The starting design is an antibody Fv modelled against riboflavin kinase from Devosia riboflavina.

Target: MGIRLSGCVIHGDKRGRKLGFPTANLSIAPGVELPPDGVYSCIVWLPGQTTHHGATASVGNNPTFDDVKERRVEIYIHDFDGTLYGHELNICLLTRLRDMRRFSGLDDLTGQTERDVAQSRAMLAHHALTGLLP

Starting design: VH: QVQLVQSGAEVKKPGASVKVSCKASGYTFTDYYMNWMRQAPGQGLEWMGWINPDSGGTTYADKFQGRVTFTLDTSISTAYMELSRLRSDDTAVYYCAREGDYYGYFDYWGQGTLVTVSS VL: DVVMTQSPLSLPVTLGQPASISCRSSQSLLHRSGKTYLHWYLQKPGQSPQLLIYLGSNRASGVPDRFSGSGSGTDFTLKISRVEAEDVGVYYCMQALQWPYTFGQGTKLEIK

Predicted complex (target, then binder):
């Protein structure tokens, strides 16, 4: 069920935190195959926990660096406002909600993020995820 | 003491390209968006776009889409703006500026780089 | 694009007197977070712009308290309670809610 990934939290998006959607950026090991770029509903296990949290993830890269194409997974963990810098997370990407797109401004970005989170919560409420382990 | 030091003035012919550098010091380069503006002689300010030095992500104003490229060299804390297919109305002072706290305000600016496009 | 309209464009002021600069946006600058994405800059003669006010009313570091910003929605005001010689220059408002970011035309403040 879904696509299992793990990675170390390298930074949160500080803009997202100031907009009310604190995110964790995961560094995914080279050679790991990622799903198509897009926004996903997902679940995440925090360090040392066997219960999961709902989450909304974006998968993509936005490279302007010539030397390395870095694949990133950016995760907003629902109802969580802690720091996980330097810790390893385990996640499961479940449903692709939409393609990546450009935004016309902060209202557009924030509005789309709110819709994505609402859709992710709805999808997660319909899944039988009880007892899933990292 | 945050500082943004830009490269020197340039004189270019129409059709050429120019690359302006902006070397940052006094802060963690990858924590703040870098923005580029220009100001034609005697005119107001015009935003050209930003680059996120953490992700490499860019946003260009539509007016410059296809002609401008922002790049970075994080090893020397330097941002670059390259503008191609120059025309005389690209004559301006070009500024880099650091975006504070991700709210779209520019708390530190470079000294400006005059780019003159003419014969 | 969001149009930012300043008035007046030229503002001669006597030293020690108050000054007021108006800025109007073509659409609201209030974000759903409750923050207003309107900023003010001063460009002194021969210098780069410098930040004065961010998010409508917050003074930037080192800016004297004689400068204040107010307003909401689409109408904004920068006030200088007592103009000093060092306040000469061009004042710009800028919106940062929509992309592209856009500036007003500028208001040139001069001592008469």

Residues are numbered sequentially along each chain, not by an antibody scheme. The heavy chain meets a basic helix on the target, at Lys14, Arg15 and Lys18, and reaches a loop at Thr64 and Phe65. The light chain covers the target from Phe103 to Glu114, with light His31, Tyr37 and Trp99 gathered around target Leu106. Every structure and every effect on binding described here is computed, not measured.

## Design 1: heavy D31E + Y102W

Heavy Asp31 forms a salt bridge with target Lys14, and heavy Tyr102 rests against Lys14 and Arg15. With both enlarged, predicted binding is weaker.

Trp102 reaches target Lys18 as well, but Glu31 only grazes the helix, and the heavy framework leaves target Phe65. The lost salt bridge may contribute: keeping a charge does not guarantee keeping its geometry.

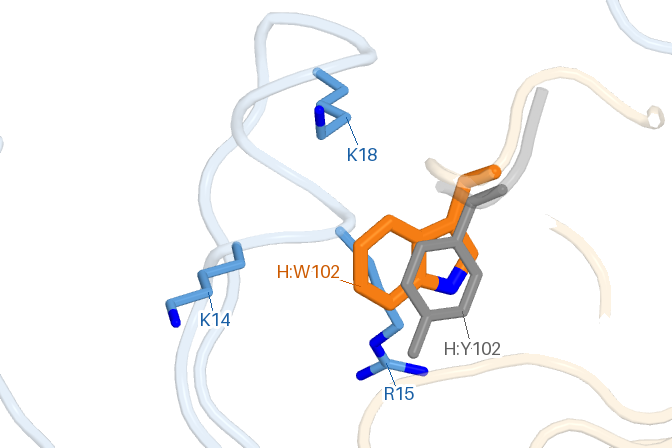
Heavy Y102W beside target Lys14, Arg15 and Lys18, with the old side chain gray, the new one orange and target residues blue. Here and below, any dashes link polar atoms that lie close in one sampled model; the text goes by what most predictions agree on, which may be fewer bonds.

## Design 2: light R32Y

Light Arg32 pairs with target Glu114 in a salt bridge. The swap brings a predicted loss.

Tyr32 lies against target Thr110 and Glu114 and hydrogen-bonds to both, while heavy Asp31 loses its bridge to Lys14. Neutral hydrogen bonds appear to be a poor substitute for the charge pair.

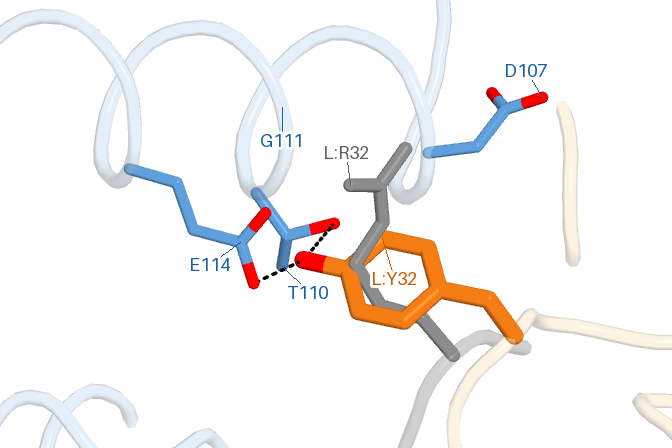
Light R32Y with target Asp107, Thr110, Gly111 and Glu114.

## Design 3: heavy Y103E + light Q98R

Heavy Tyr103 leans on target Lys18, while light Gln98 brushes Ser104, Gly105 and Asp107. The prediction is about level, so the starting design remains the current lead.

Arg98 hydrogen-bonds to target Ser104, but Glu103 hardly reaches Lys18 despite their opposite charges. A new bond may be offsetting lost packing.

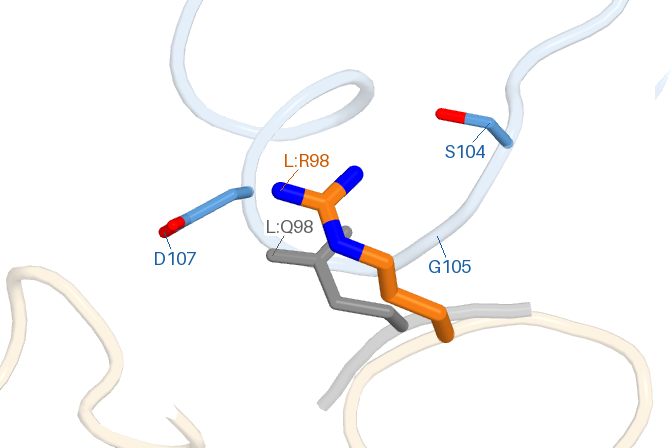
Light Q98R near target Ser104, Gly105 and Asp107.

## Design 4: heavy Y103E + light S33W

Heavy Tyr103, against target Lys18, is swapped again, now alongside light Ser33, which has no stable contact. This design comes out ahead in the prediction and becomes the current lead.

Trp33 spreads over target Leu19, Phe21, Thr110 and Glu114, hydrogen-bonding to the last, and this time Glu103 forms a salt bridge with Lys18. Covering a partly hydrophobic patch and pairing the charges plausibly outweigh lost heavy-chain contacts at target Thr64 and Phe65, though neither swap is tested alone.

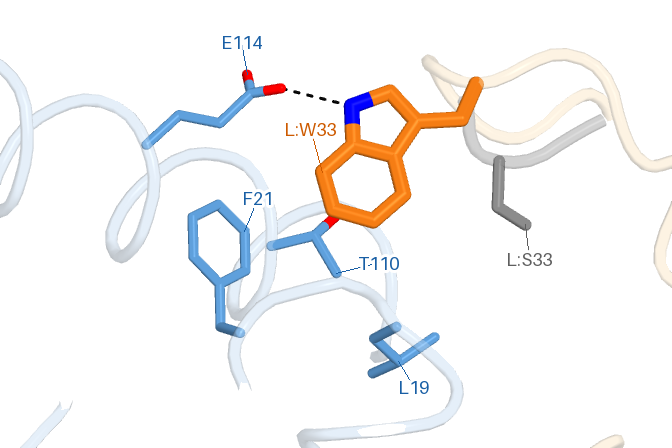
Light S33W with target Leu19, Phe21, Thr110 and Glu114.

## Design 5: heavy N52Y + heavy G104D + light W33Y

Heavy Asn52 and Gly104 make no lasting contact, whereas light Trp33 covers the patch just described. Predicted binding is essentially unchanged, and the swaps are not kept.

Tyr52 hydrogen-bonds to the backbone of target Lys14, and Asp104 bridges to Arg15 and Lys18. Tyr33 keeps target Thr110 and Glu114 but gives up Leu19 and Phe21. Other salt bridges form and break along the basic helix, so gains and losses may cancel.

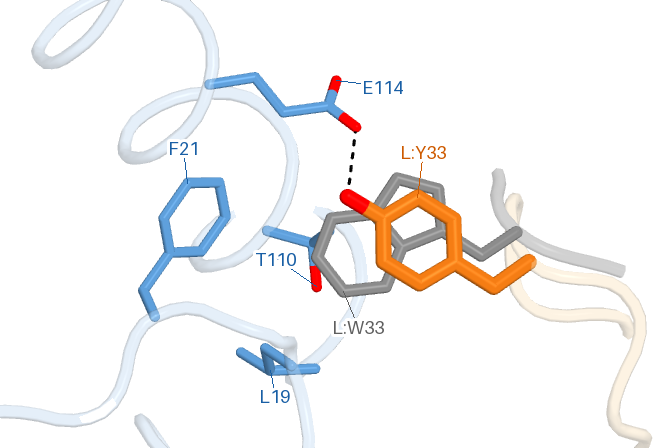
Light W33Y beside target Leu19, Phe21, Thr110 and Glu114.

## Design 6: light W33Y + A96H

Light Trp33, spanning target Leu19, Phe21, Thr110 and Glu114, is swapped together with light Ala96, which has no steady partner. The result is a predicted loss.

His96 reaches target Leu106, and Tyr33 again misses Leu19 and Phe21. Leu106 is already well surrounded, so a polar ring there may cost more than it adds.

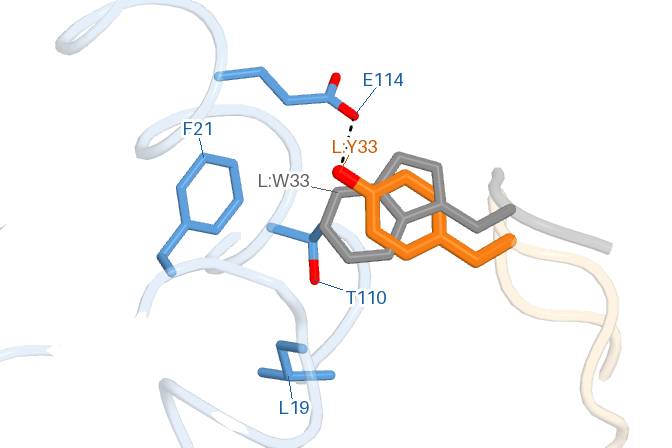
The light W33Y swap with target Leu19, Phe21, Thr110 and Glu114.

## Design 7: heavy S55E + light W33Y

Heavy Ser55 has no regular contact, and light Trp33 occupies the same patch as before. Predicted binding is stronger, and both swaps pass into the current lead.

Glu55 forms a salt bridge with target Arg72, although the like-charged Glu74 is close. Tyr33 retains the hydrogen bond to target Glu114, and light Gln98 gains one to Ser104. The earlier W33Y designs bring no gain, which suggests that the new charge pair helps but does not prove it.

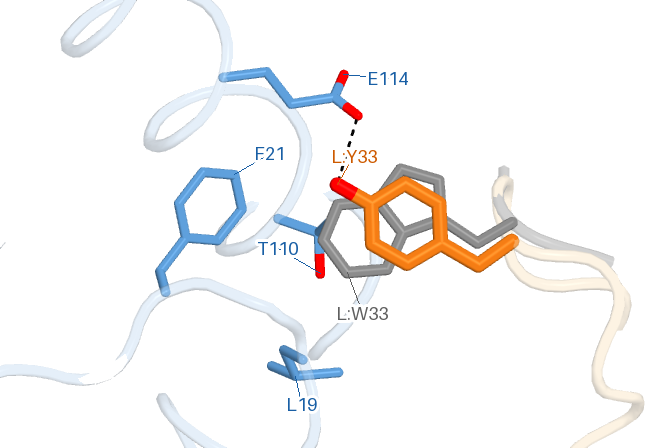
Light W33Y shown against target Leu19, Phe21, Thr110 and Glu114.

## Design 8: heavy T30D

Heavy Thr30 only skims target Lys14. Aspartate leaves predicted binding about the same and is not adopted.

Asp30 hydrogen-bonds to target His11, but heavy Asp62 loses a salt bridge to Arg102 and light Gln98 its bond to Ser104. This looks like an even trade.

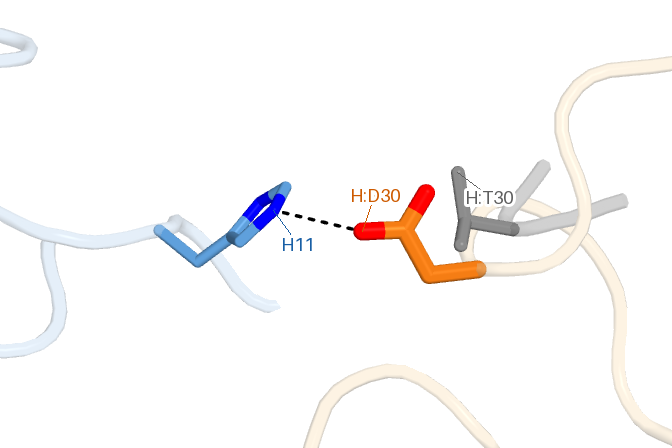
Heavy T30D next to target His11.

## Design 9: heavy G104Q + light Q98Y

Heavy Gly104 lacks a stable contact, while light Gln98 hydrogen-bonds to target Ser104. The pair yields a predicted gain and joins the current lead.

Gln104 settles against target Arg15, heavy Glu99 gains a salt bridge to that arginine, and light Tyr33 now reaches Leu19. Tyr98 merely brushes target Ser104 and Gly105. Better enclosure of Arg15 is a plausible reason, but the two swaps cannot be separated here.

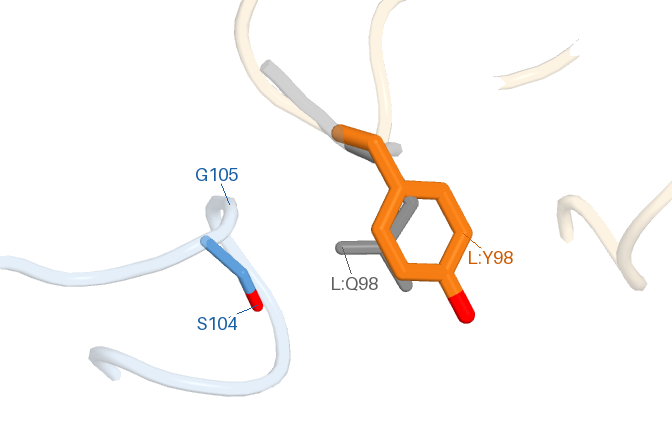
Light Q98Y near target Ser104 and Gly105.

## Design 10: heavy Q104G + light G34D

Heavy Gln104 lies against target Arg15, and light Gly34 has no steady contact. This design comes out far behind in the prediction.

Neither new residue engages the target. The pose shifts, heavy Glu99 loses Arg15, and heavy Glu55 sits near the acidic target residues Asp13 and Glu74. Removing glutamine may loosen the hold on Arg15, while replacing a glycine may strain the light-chain loop.

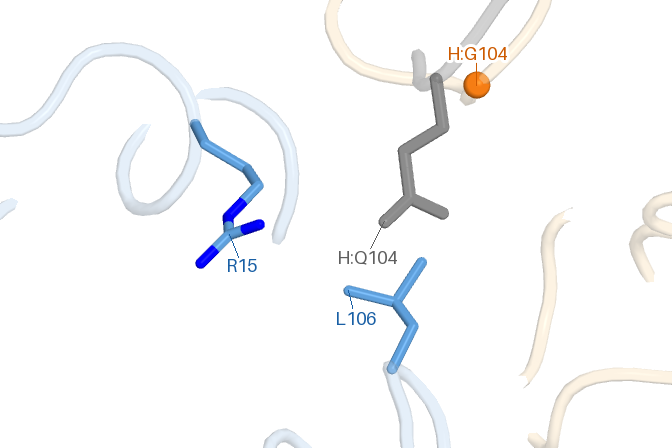
Heavy Q104G with target Arg15 and Leu106.

## Design 11: heavy Q104F

Heavy Gln104, the neighbor of target Arg15, is now swapped alone. Predicted binding is probably weaker, and the current lead stands.

Phe104 touches both Arg15 and Leu106 on the target, but the antibody moves, and light-chain contacts with Leu19, Asp107 and Thr110 are lost. The rigid ring may fit only by displacing other parts of the interface.

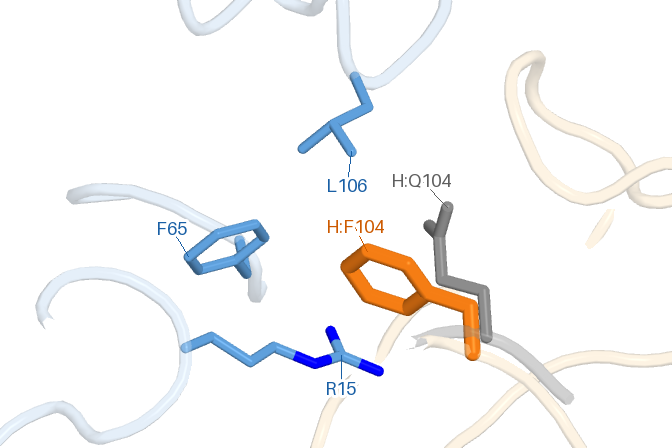
Heavy Q104F with target Arg15, Phe65 and Leu106.

## Design 12: heavy G56S

Heavy Gly56 makes glancing contact with target Pro63 and Thr64. The prediction hardly moves, so glycine stays.

Ser56 touches target Asn62 and Arg72 just as lightly, which suggests an edge position with little to gain from a hydroxyl.

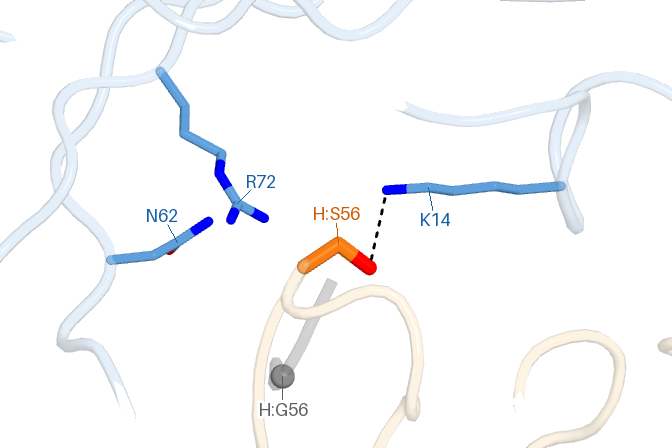
Heavy G56S, with the old binder laid onto the new pose, near target Lys14, Asn62 and Arg72.

## Design 13: heavy T59Y + Q104G

Heavy Thr59 has no lasting contact, and heavy Gln104 rests on target Arg15. There is a slight predicted loss.

Tyr59 lies against target Arg102, but again the pose shifts and heavy Glu99 loses its bridge to Arg15. The loss may be milder than in design 10 because Tyr59 compensates, or because light Gly34 is intact.

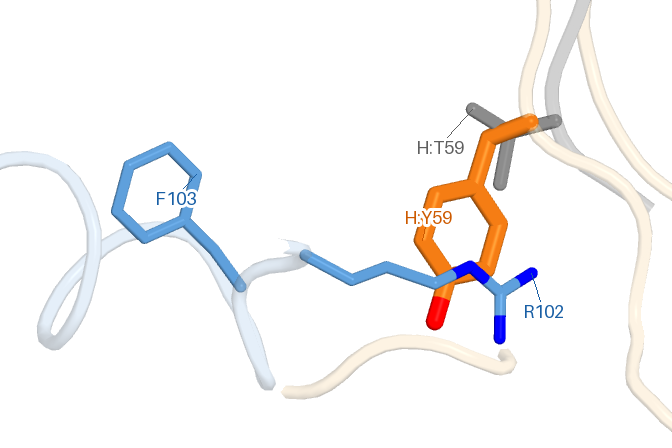
Heavy T59Y beside target Arg102 and Phe103.

## Design 14: heavy N52H + heavy Q104G + light Y98Q

Heavy Asn52 has no steady partner, heavy Gln104 contacts target Arg15, and light Tyr98 grazes Ser104 and Gly105. The combination comes out behind in the prediction.

His52 meets target Phe65, and Gln98 is as loosely engaged as the tyrosine. Once more the pose shifts and the bridge from heavy Glu99 to target Arg15 breaks, consistent with a supporting role for heavy Gln104.

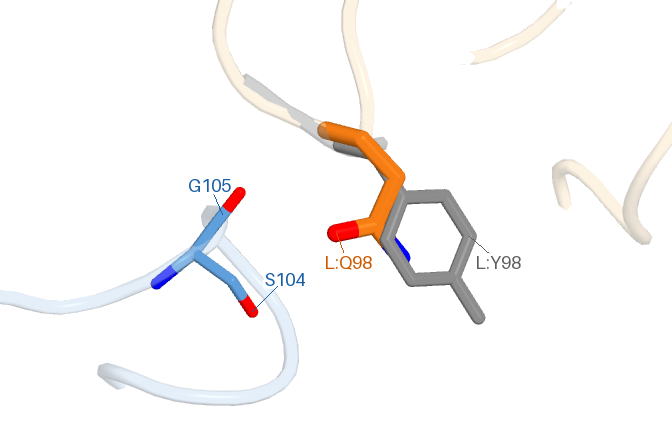
Light Y98Q near target Ser104 and Gly105.

## The resulting antibody

Design 9 is the best overall, with far stronger predicted binding than the start and a confidently modelled interface. It carries heavy S55E + Y103E + G104Q and light S33Y + Q98Y.

Final design: VH: QVQLVQSGAEVKKPGASVKVSCKASGYTFTDYYMNWMRQAPGQGLEWMGWINPDEGGTTYADKFQGRVTFTLDTSISTAYMELSRLRSDDTAVYYCAREGDYEQYFDYWGQGTLVTVSS VL: DVVMTQSPLSLPVTLGQPASISCRSSQSLLHRYGKTYLHWYLQKPGQSPQLLIYLGSNRASGVPDRFSGSGSGTDFTLKISRVEAEDVGVYYCMQALYWPYTFGQGTKLEIK

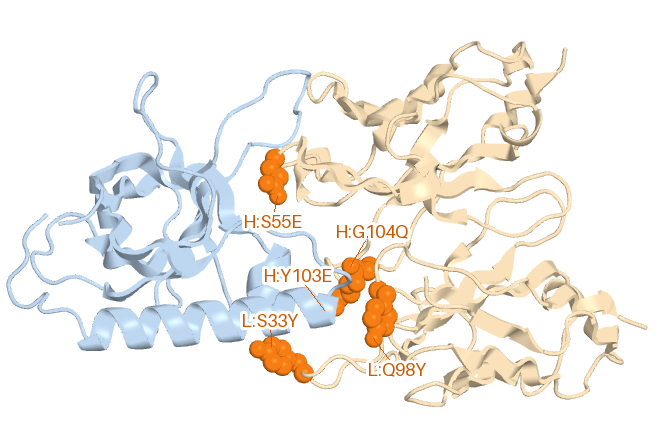
The whole final complex, with the target pale blue, the binder pale orange and side chains that differ from the start as orange spheres.

## What this target wants

On the heavy chain, the predictions favor surrounding target Arg15 with aromatic Tyr33 and Tyr102, acidic Glu99 and a flexible, polar Gln104. Acidic side chains also suit heavy positions 54, 55 and 62, near target His11, Arg72 and Arg102 respectively, although the final model links Glu55 to Arg72 through a backbone hydrogen bond. Heavy Glu103 and light Tyr98 are carried along without a firm final contact.

On the light chain, the favored designs keep His31, Tyr37 and Trp99 around target Leu106, with backbone hydrogen bonds from Leu97 and Trp99. A positive charge at light position 32 suits target Asp107 and Glu114. At light position 33, an aromatic hydrogen-bond donor can reach both Leu19 and Glu114 on the target.

The predictions argue against trading light Arg32 for tyrosine, against combinations that return heavy Gln104 to glycine, especially with light G34D, and probably against phenylalanine at heavy position 104. Here an added contact tends to bring no predicted gain when the pose shifts or an existing salt bridge breaks.